The target is a DUF4351 domain-containing protein from Cyanophyceae.

Target sequence: MQQIMRWDMTVLRESPWYQEILQEGVTQGIEQGIEQGIEQGIQQGVARGIEQGIQQGIQQERRGSLERILKLRFSEIPVEISIKIQALTLEQLEELMATALTVNSLDEFTQHLPN

Starting minibinder sequence: NPLSSLPPPAIVALALATHRRATSIARDFVRREAADVLDGDGDDDDNDDAIASIQRRGMRYVRSVRVKAIDEAVELLREQQ

Folding the sequences together gives this model.
């Protein structure tokens, strides 16, 4: 398990995309978060509101990522699909990003949306 | 483009891993900076404004990385089709 994850991180760290996220982090002043994971819980300042805000923000950006993929590949997103995307969980959104990158049509993508 | 030699499943996995890493970086940034704000001497209104600003910066970073990695992944996959 750990070796497989380190192999994946090696490929990621050597990729141009990884270099771009590091460079963009420096450009936007997010320079210290790259190698300093917060392993221990943040007892001070960890309020339910801060964690909820983080989760809501991540969900919004994941919806944006999914919609970006669909727009780039299939042009317009029907309102019905956009509404369904709004209701998806973080886990559903990440799974559907992989689907959106691989399907051959918007109709095929919609077959994977939960009802 | 060195990513052009990757098979499609590897391009998808790498794009998603890149997006997850950027999200993790942003989350750690928000947690650290928000904790620093709450440890300081500011009042509740100043703290709320600072935390909201920190969250917007983190999410702006994720959004900018999304445009680069996602757009390139879509283009690479199209070229291999």
């Amino acid at each position: 398990m750990q070796q497989i994850m380190r192999w994946d991180m090696t490929v990621l760290r050597e990729s141009p995309w990884y270099q771009e996220i590091l460079q963009e982090g420096v450009t936007q002043g997010i320079e210290q978060g790259i190698e300093q994971g917060i392993e221990q819980g943040i007892q001070q300042g960890v309020a339910r509101g801060i964690e909820q805000g983080i989760q809501q923000g991540i969900q919004q950006e994941r919806r944006g990522s999914l919609e970006r993929i669909l727009k780039l590949r299939f042009s317009e997103i029907p309102v019905e699909i956009s509404i369904k995307i709004q209701a998806l969980t973080l886990e559903q959104l990440e799974e559907l990003m992989a689907t959106a990158l691989t399907v051959n049509s918007l109709d095929e993508f919609t077959q994977h949306l939960p009802n | 483009n060195p990513l052009s030699s990757l098979p499609p499943p590897a391009i998808v996995a790498l794009a998603l891993a890149t997006h997850r890493r950027a999200t993790s970086i942003a989350r750690d940034f928000v947690r650290r900076e928000a904790a620093d704000v709450l440890d300081g001497d500011g009042d509740d209104d100043d703290n709320d404004d600072a935390i909201a600003s920190i969250q917007r910066r983190g999410m702006r970073y994720v959004r900018s990385v999304r445009v680069k990695a996602i757009d390139e992944a879509v283009e690479l996959l199209r070229e291999q089709q």

All structures and effects of sequence changes described here are computed predictions, not measurements.

Problem: Suppose R31A were present. Would the design become a poorer binder?

Solution: Yes, it is predicted to be a far poorer one. Arg31, in the binder's first helix, rests against target Ile42 and forms a salt bridge with target Glu51. Alanine has neither the reach nor the charge for this, which may explain why the variant has no reliable modelled pose. The starting design is kept.

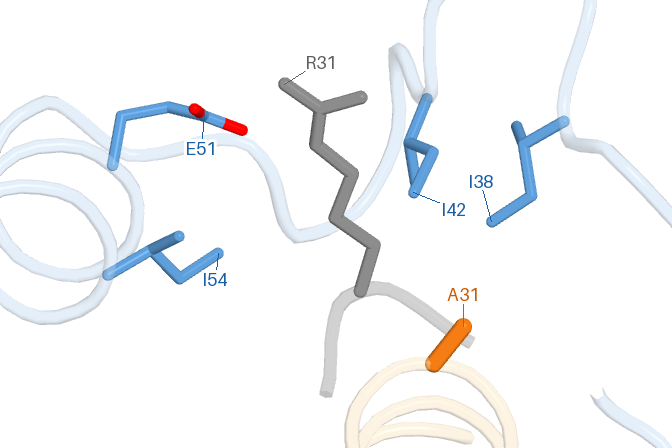
R31A overlaid on the earlier pose, with the old side chain gray, the new one orange, and target Ile38, Ile42, Glu51 and Ile54 blue. Dashes in these pictures mark polar contacts in a single prediction; the text follows the consensus of the predictions, so the two can differ.

Problem: Could you tell me whether L3F improves affinity for the target?

Solution: No, predicted affinity drops. Leu3, in a binder loop, lies against target Pro16 and Trp17, whereas phenylalanine only grazes target Tyr18. Binder Val12 also loses contact with target Ala98. The rigid ring seems to fit this patch less well than leucine, so Leu3 stays.

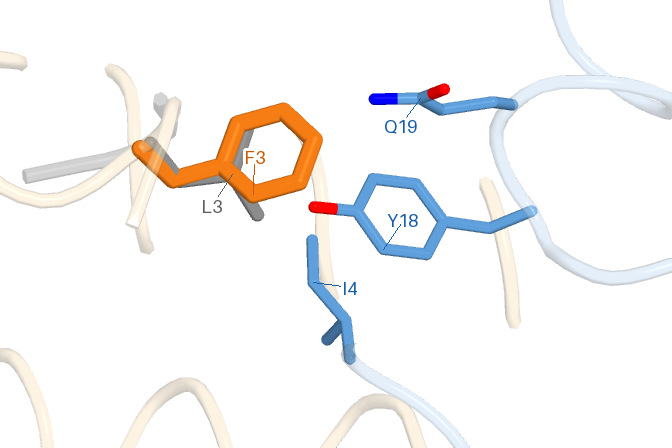
L3F near target Ile4, Tyr18 and Gln19, with the old binder overlaid on the new pose.

Problem: Compared with the best design so far, does the variant with R21Q and V65K bind better?

Solution: No, predicted binding declines sharply. Arg21, in the binder's first helix, touches target Tyr18 and Ile21 and hydrogen-bonds to the backbone of target Ile34. Val65, in its second helix, also meets Ile21. The variant cannot be placed with confidence. Glutamine shortens one side chain and lysine brings charge to a nonpolar contact, so either could be responsible. Neither is kept.

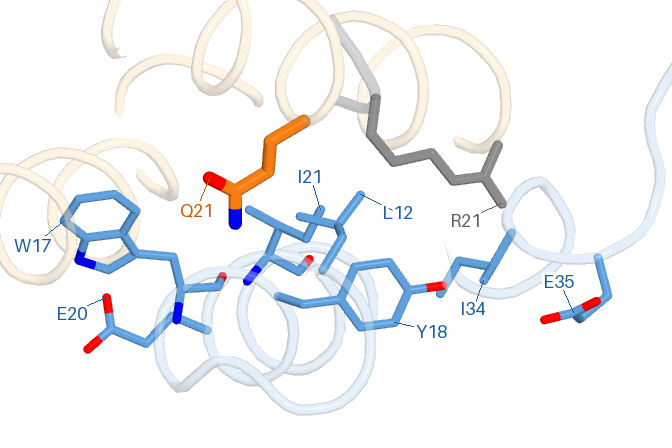
R21Q overlaid on the earlier pose, near target Tyr18, Ile21 and Ile34.

Problem: Characterise the binding outcome of R21I with V62H.

Solution: Greatly impaired binding is predicted, with no dependable pose. Isoleucine cannot reproduce the hydrogen bond from binder Arg21 to the target backbone. In the second helix, histidine puts a larger, polar ring where binder Val62 leans on target Glu61. Both variants lacking Arg21 fare badly, but each has another replacement that could account for it. The starting design stands.

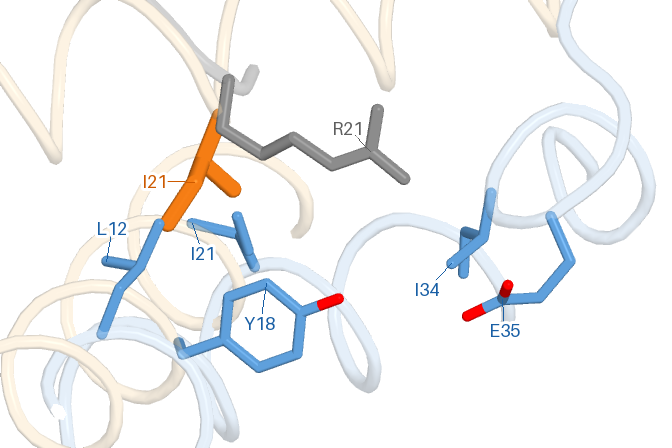
R21I superimposed on the earlier pose, near target Leu12, Tyr18, Ile21 and Ile34.

Problem: In short, what is the expected effect of R66Y on binding?

Solution: It is expected to diminish binding greatly. Arg66, in the binder's second helix, forms a salt bridge with target Glu61, hydrogen-bonds to the backbone of target Gly64, and lies against Gly64 and Ser65. The variant yields no trustworthy pose from which to read new contacts. In this sequence, tyrosine apparently does not make up for what is removed, and it is not adopted.

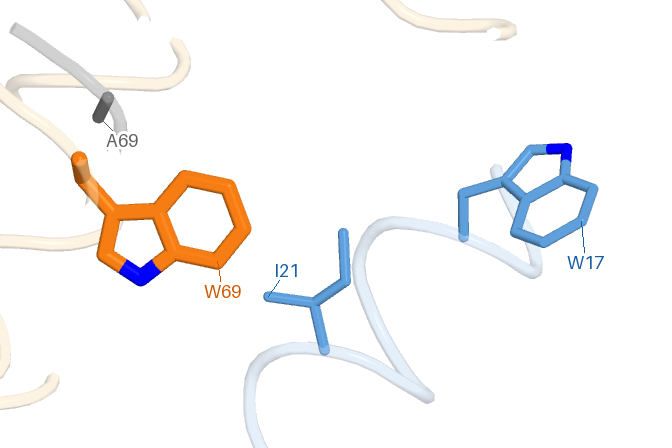
R66Y overlaid on the earlier pose, near target Glu61, Ser65 and Arg68.

Problem: Suppose the replacement were A69W. Would the design become a poorer binder?

Solution: Yes, a poorer one is predicted.

Correction of order: the A69W variant and the one after it precede R66Y, and the passage from the R66Y question onward should be read as follows.

A69W changes Ala69, in the binder's second helix, which sits against target Trp17. Tryptophan meets target Ile21 instead. Binder Ile70 gains contact with target Arg68, but binder His19 loses its hydrogen bond and packing with target Ser65. The bulky ring may shift how the helices sit, and Ala69 stays.

Problem: Do H19N and F29V together improve affinity?

Solution: No, predicted affinity drops steeply. Both sit in the binder's first helix. His19 hydrogen-bonds to target Ser65 and touches target Met97, while Asn19 bonds to target Arg62. Phe29 rests on target Ile30, while Val29 finds no lasting partner. Binder Thr23 gains a hydrogen bond to Arg62, but binder Arg63 loses its salt bridge with target Glu61. Either smaller side chain may cost useful packing, and neither is kept.

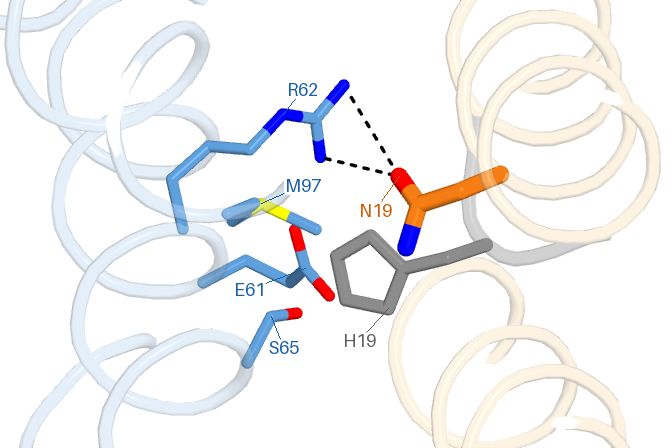
H19N with target Glu61, Arg62, Ser65 and Met97.

Problem: Compared with the best design so far, does the R66Y variant, which comes at this point, bind better?

Solution: No, predicted binding declines sharply, as described above. Tyrosine cannot form the salt bridge with target Glu61, and the starting design remains the best so far.

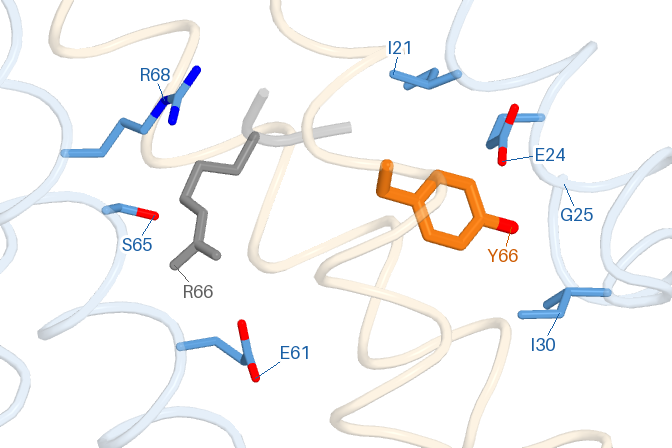
R66Y superimposed on the earlier pose, near target Glu61, Ser65 and Arg68.

Problem: Characterise the binding outcome of R60V with L76E.

Solution: Greatly impaired binding is predicted, and the pose is uncertain. In the binder's second helix, Arg60 only brushes target Gln28, while Leu76 lies against target Trp17. A charged glutamate beside that ring is a plausible cause, but the replacements are not tested separately. Both are dropped.

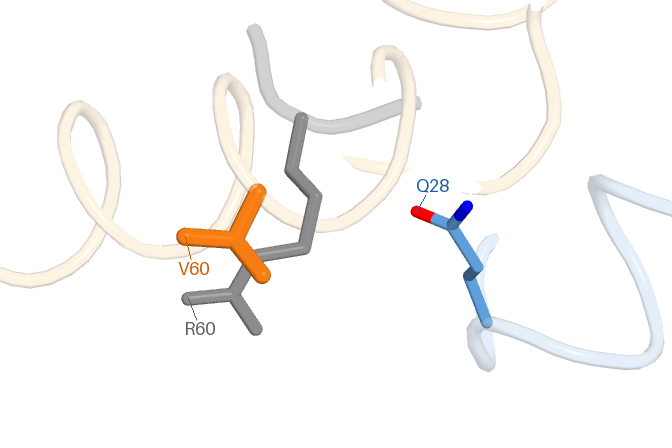
R60V overlaid on the earlier pose, beside target Gln28.

Problem: What is the expected effect of T23D with Q55L?

Solution: They are expected to enhance binding greatly. In the binder's first helix, Asp23 keeps threonine's contact with target Ile58 and adds a salt bridge with target Arg62. In the second, Gln55 only skims the target, whereas Leu55 settles against target Ile42, Gly53 and Ile54. Other contacts shift too: binder His19 gains packing with Arg62, while binder Ser64 loses its hydrogen bond to target Gln28. Charge pairing and nonpolar packing may both help, though their shares are unknown. Both replacements are carried forward.

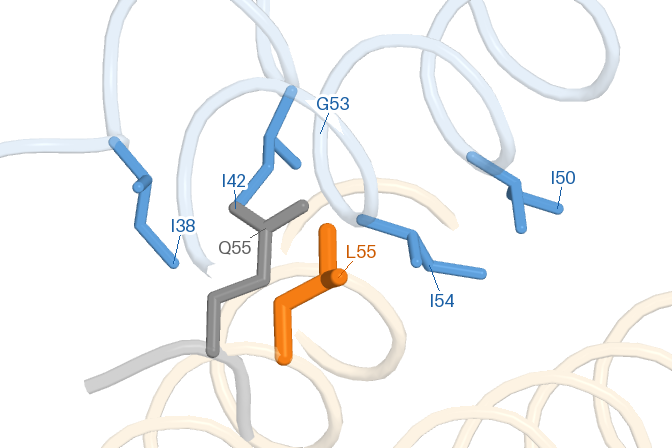
Q55L with target Ile42, Ile50, Gly53 and Ile54.

Problem: Suppose T18V and D71E were added. Would the design become a poorer binder?

Solution: No, it is predicted to be about as good as before. In the binder's first helix, Val18 firms up threonine's light contacts with target Trp17 and Tyr18. In the second, Glu71 preserves aspartate's salt bridge with target Arg68. Binder Arg78 loses its hydrogen bond to the backbone of target Leu72. These modest changes may balance out, and neither replacement is kept.

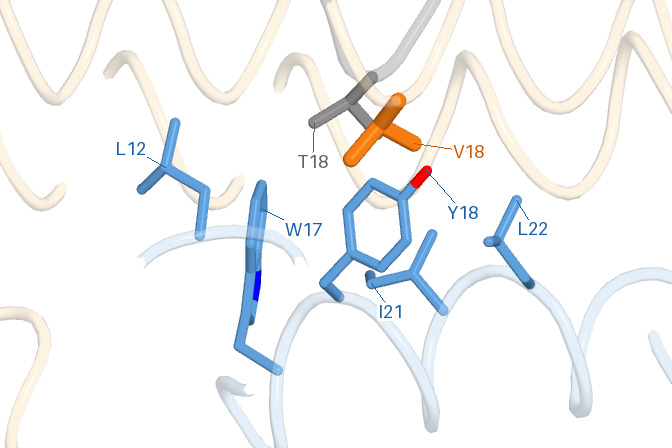
T18V with target Leu12, Trp17, Tyr18 and Ile21.

Problem: Could you tell me whether L77M improves affinity?

Solution: No, predicted affinity holds about steady. Leu77, near the end of the binder's second helix, touches target Leu101, and methionine touches neighbouring Thr102 instead. This looks like an even trade by a similarly sized nonpolar side chain. Leu77 stays.

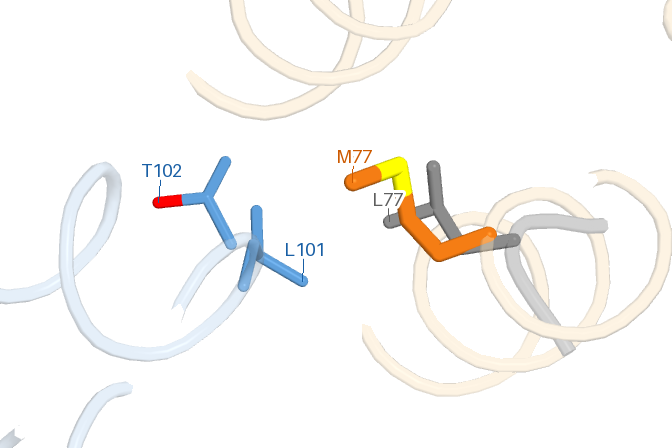
L77M with target Leu101 and Thr102.

Problem: Compared with the best design so far, does the variant with L55Q and R66F bind better?

Solution: No, predicted binding declines sharply, and no reliable pose emerges. Binder position 55 returns to a polar side chain beside target Ile42 and Ile54. Phenylalanine at binder position 66 can make neither arginine's salt bridge nor its backbone hydrogen bond with target Glu61. Either loss could matter, and the variant is set aside.

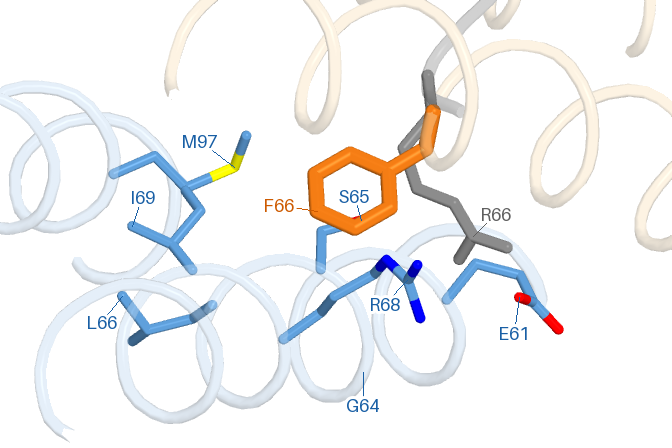
R66F with target Glu61, Gly64, Ser65 and Arg68.

Problem: Characterise the binding outcome of R66E with R78L.

Solution: Predicted binding is essentially unchanged. Binder Glu66 faces a like charge at target Glu61, formerly arginine's partner, but gains a salt bridge with target Arg62 and a hydrogen bond to target Ser65. Farther along the binder helix, Leu78 gives up arginine's bond to the backbone of target Leu72. Gains may offset losses, suggesting that position 66 has more than one way to engage the target. Neither replacement is kept.

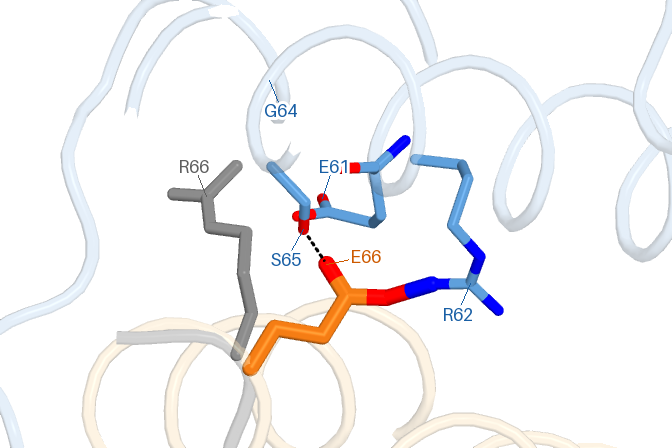
R66E with target Glu61, Arg62, Gly64 and Ser65.

Problem: Briefly, what is the expected effect of D23K?

Solution: It is expected to diminish binding greatly. Binder Asp23 touches target Ile58 and pairs with target Arg62. The lysine variant cannot be placed reliably, but exchanging attraction to Arg62 for repulsion is a likely explanation. Asp23 stays.

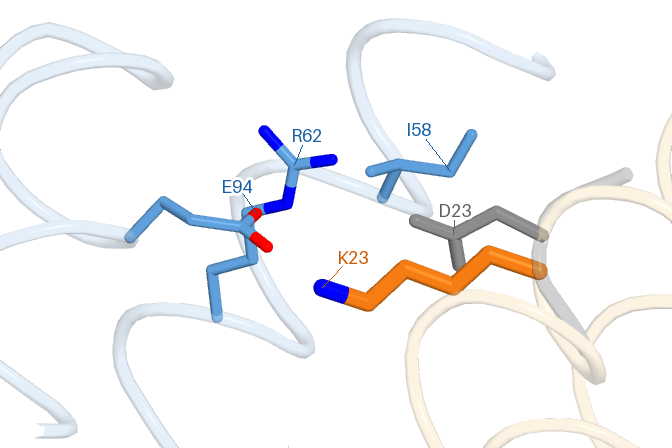
D23K overlaid on the earlier pose, near target Ile58, Arg62 and Glu94.

Problem: Suppose L16M and D23F were present. Would the design become a poorer binder?

Solution: Yes, a far poorer one is predicted. In the binder's first helix, Met16 extends leucine's contact with target Met97 to Glu94 and Ala98. Binder Phe23 lies against target Ile58, Glu61 and Arg62 but cannot form the salt bridge. Binder Arg27 and Ile70 also lose contact with target Ile58 and Arg68, respectively. The missing charge pair would fit the D23K result, although Met16 may contribute. Neither replacement is kept.

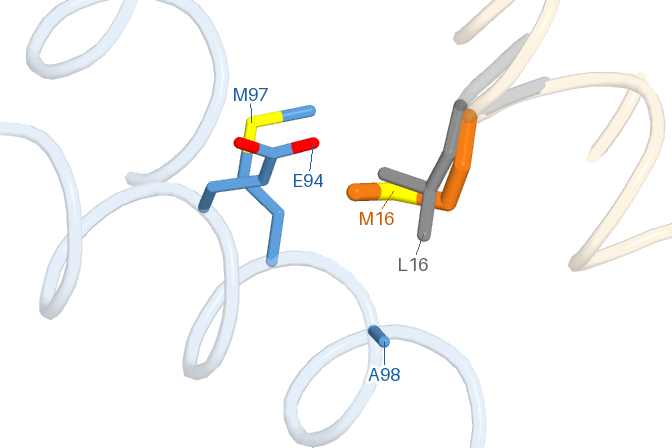
L16M near target Glu94, Met97 and Ala98, with the old binder overlaid on the new pose.

Problem: Does R66Y improve the affinity of the best design so far?

Solution: Yes, predicted affinity improves. Binder Arg66 pairs with target Glu61 and touches Gly64 and Ser65, whereas Tyr66 lies against target Glu61 and Arg62 and hydrogen-bonds to Arg62. Binder Arg57 gains contact with target Ile30, while binder Ile70 loses target Ser65. The same replacement does badly in the starting design, so its effect depends on T23D, Q55L or both. Perhaps Asp23 holds Arg62 where tyrosine can reach it. R66Y is carried forward.

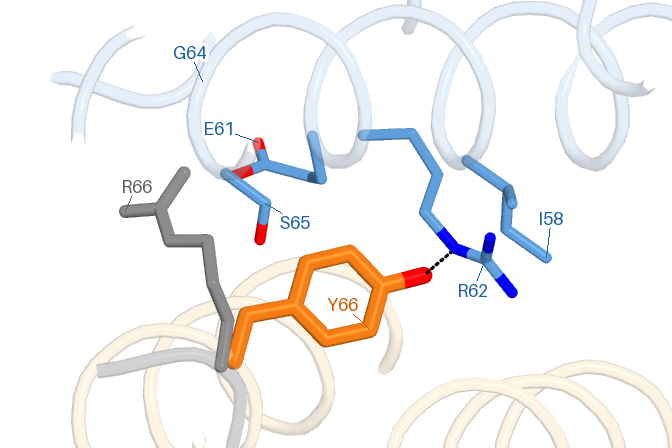
R66Y with target Ile58, Glu61, Arg62 and Ser65.

The best design overall carries T23D, Q55L and R66Y, and is predicted to bind far better than the start, with a confidently modelled interface.

Final sequence: NPLSSLPPPAIVALALATHRRADSIARDFVRREAADVLDGDGDDDDNDDAIASILRRGMRYVRSVYVKAIDEAVELLREQQ

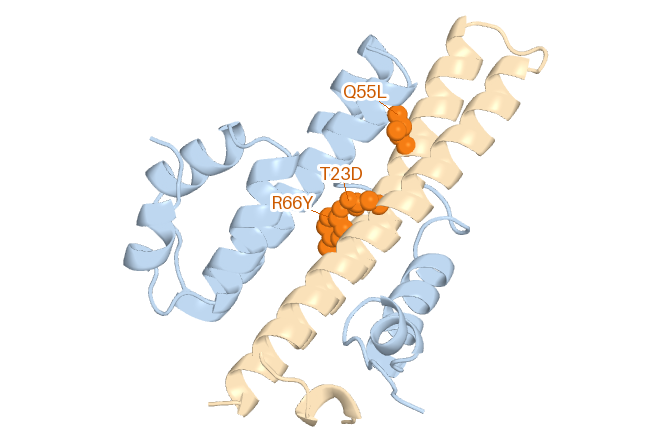
The whole final complex, with the target pale blue, the binder pale orange and the side chains that differ from the start as orange spheres.

The predictions favor a binder that engages target Arg62, with aspartate at position 23 for a salt bridge and tyrosine at 66 for packing and a hydrogen bond. That tyrosine helps only in the design already carrying Asp23 and Leu55, whose nonpolar side chain suits target Ile42 and Ile54.

They also favor keeping binder Arg31 opposite target Glu51, leucine at position 3 against target Trp17, and a small residue at 69. Binder His19, Arg21, Phe29, Val62, Val65 and Leu76 look worth retaining, though that evidence comes only from paired replacements. Positions 18, 71 and 77 appear to tolerate conservative changes. The predictions disfavor a positive charge at 23, loss of the long charged side chain at 31, and bulky rings at 3 or 69, and they suggest caution about placing new charges against the target's nonpolar Trp17 and Ile21.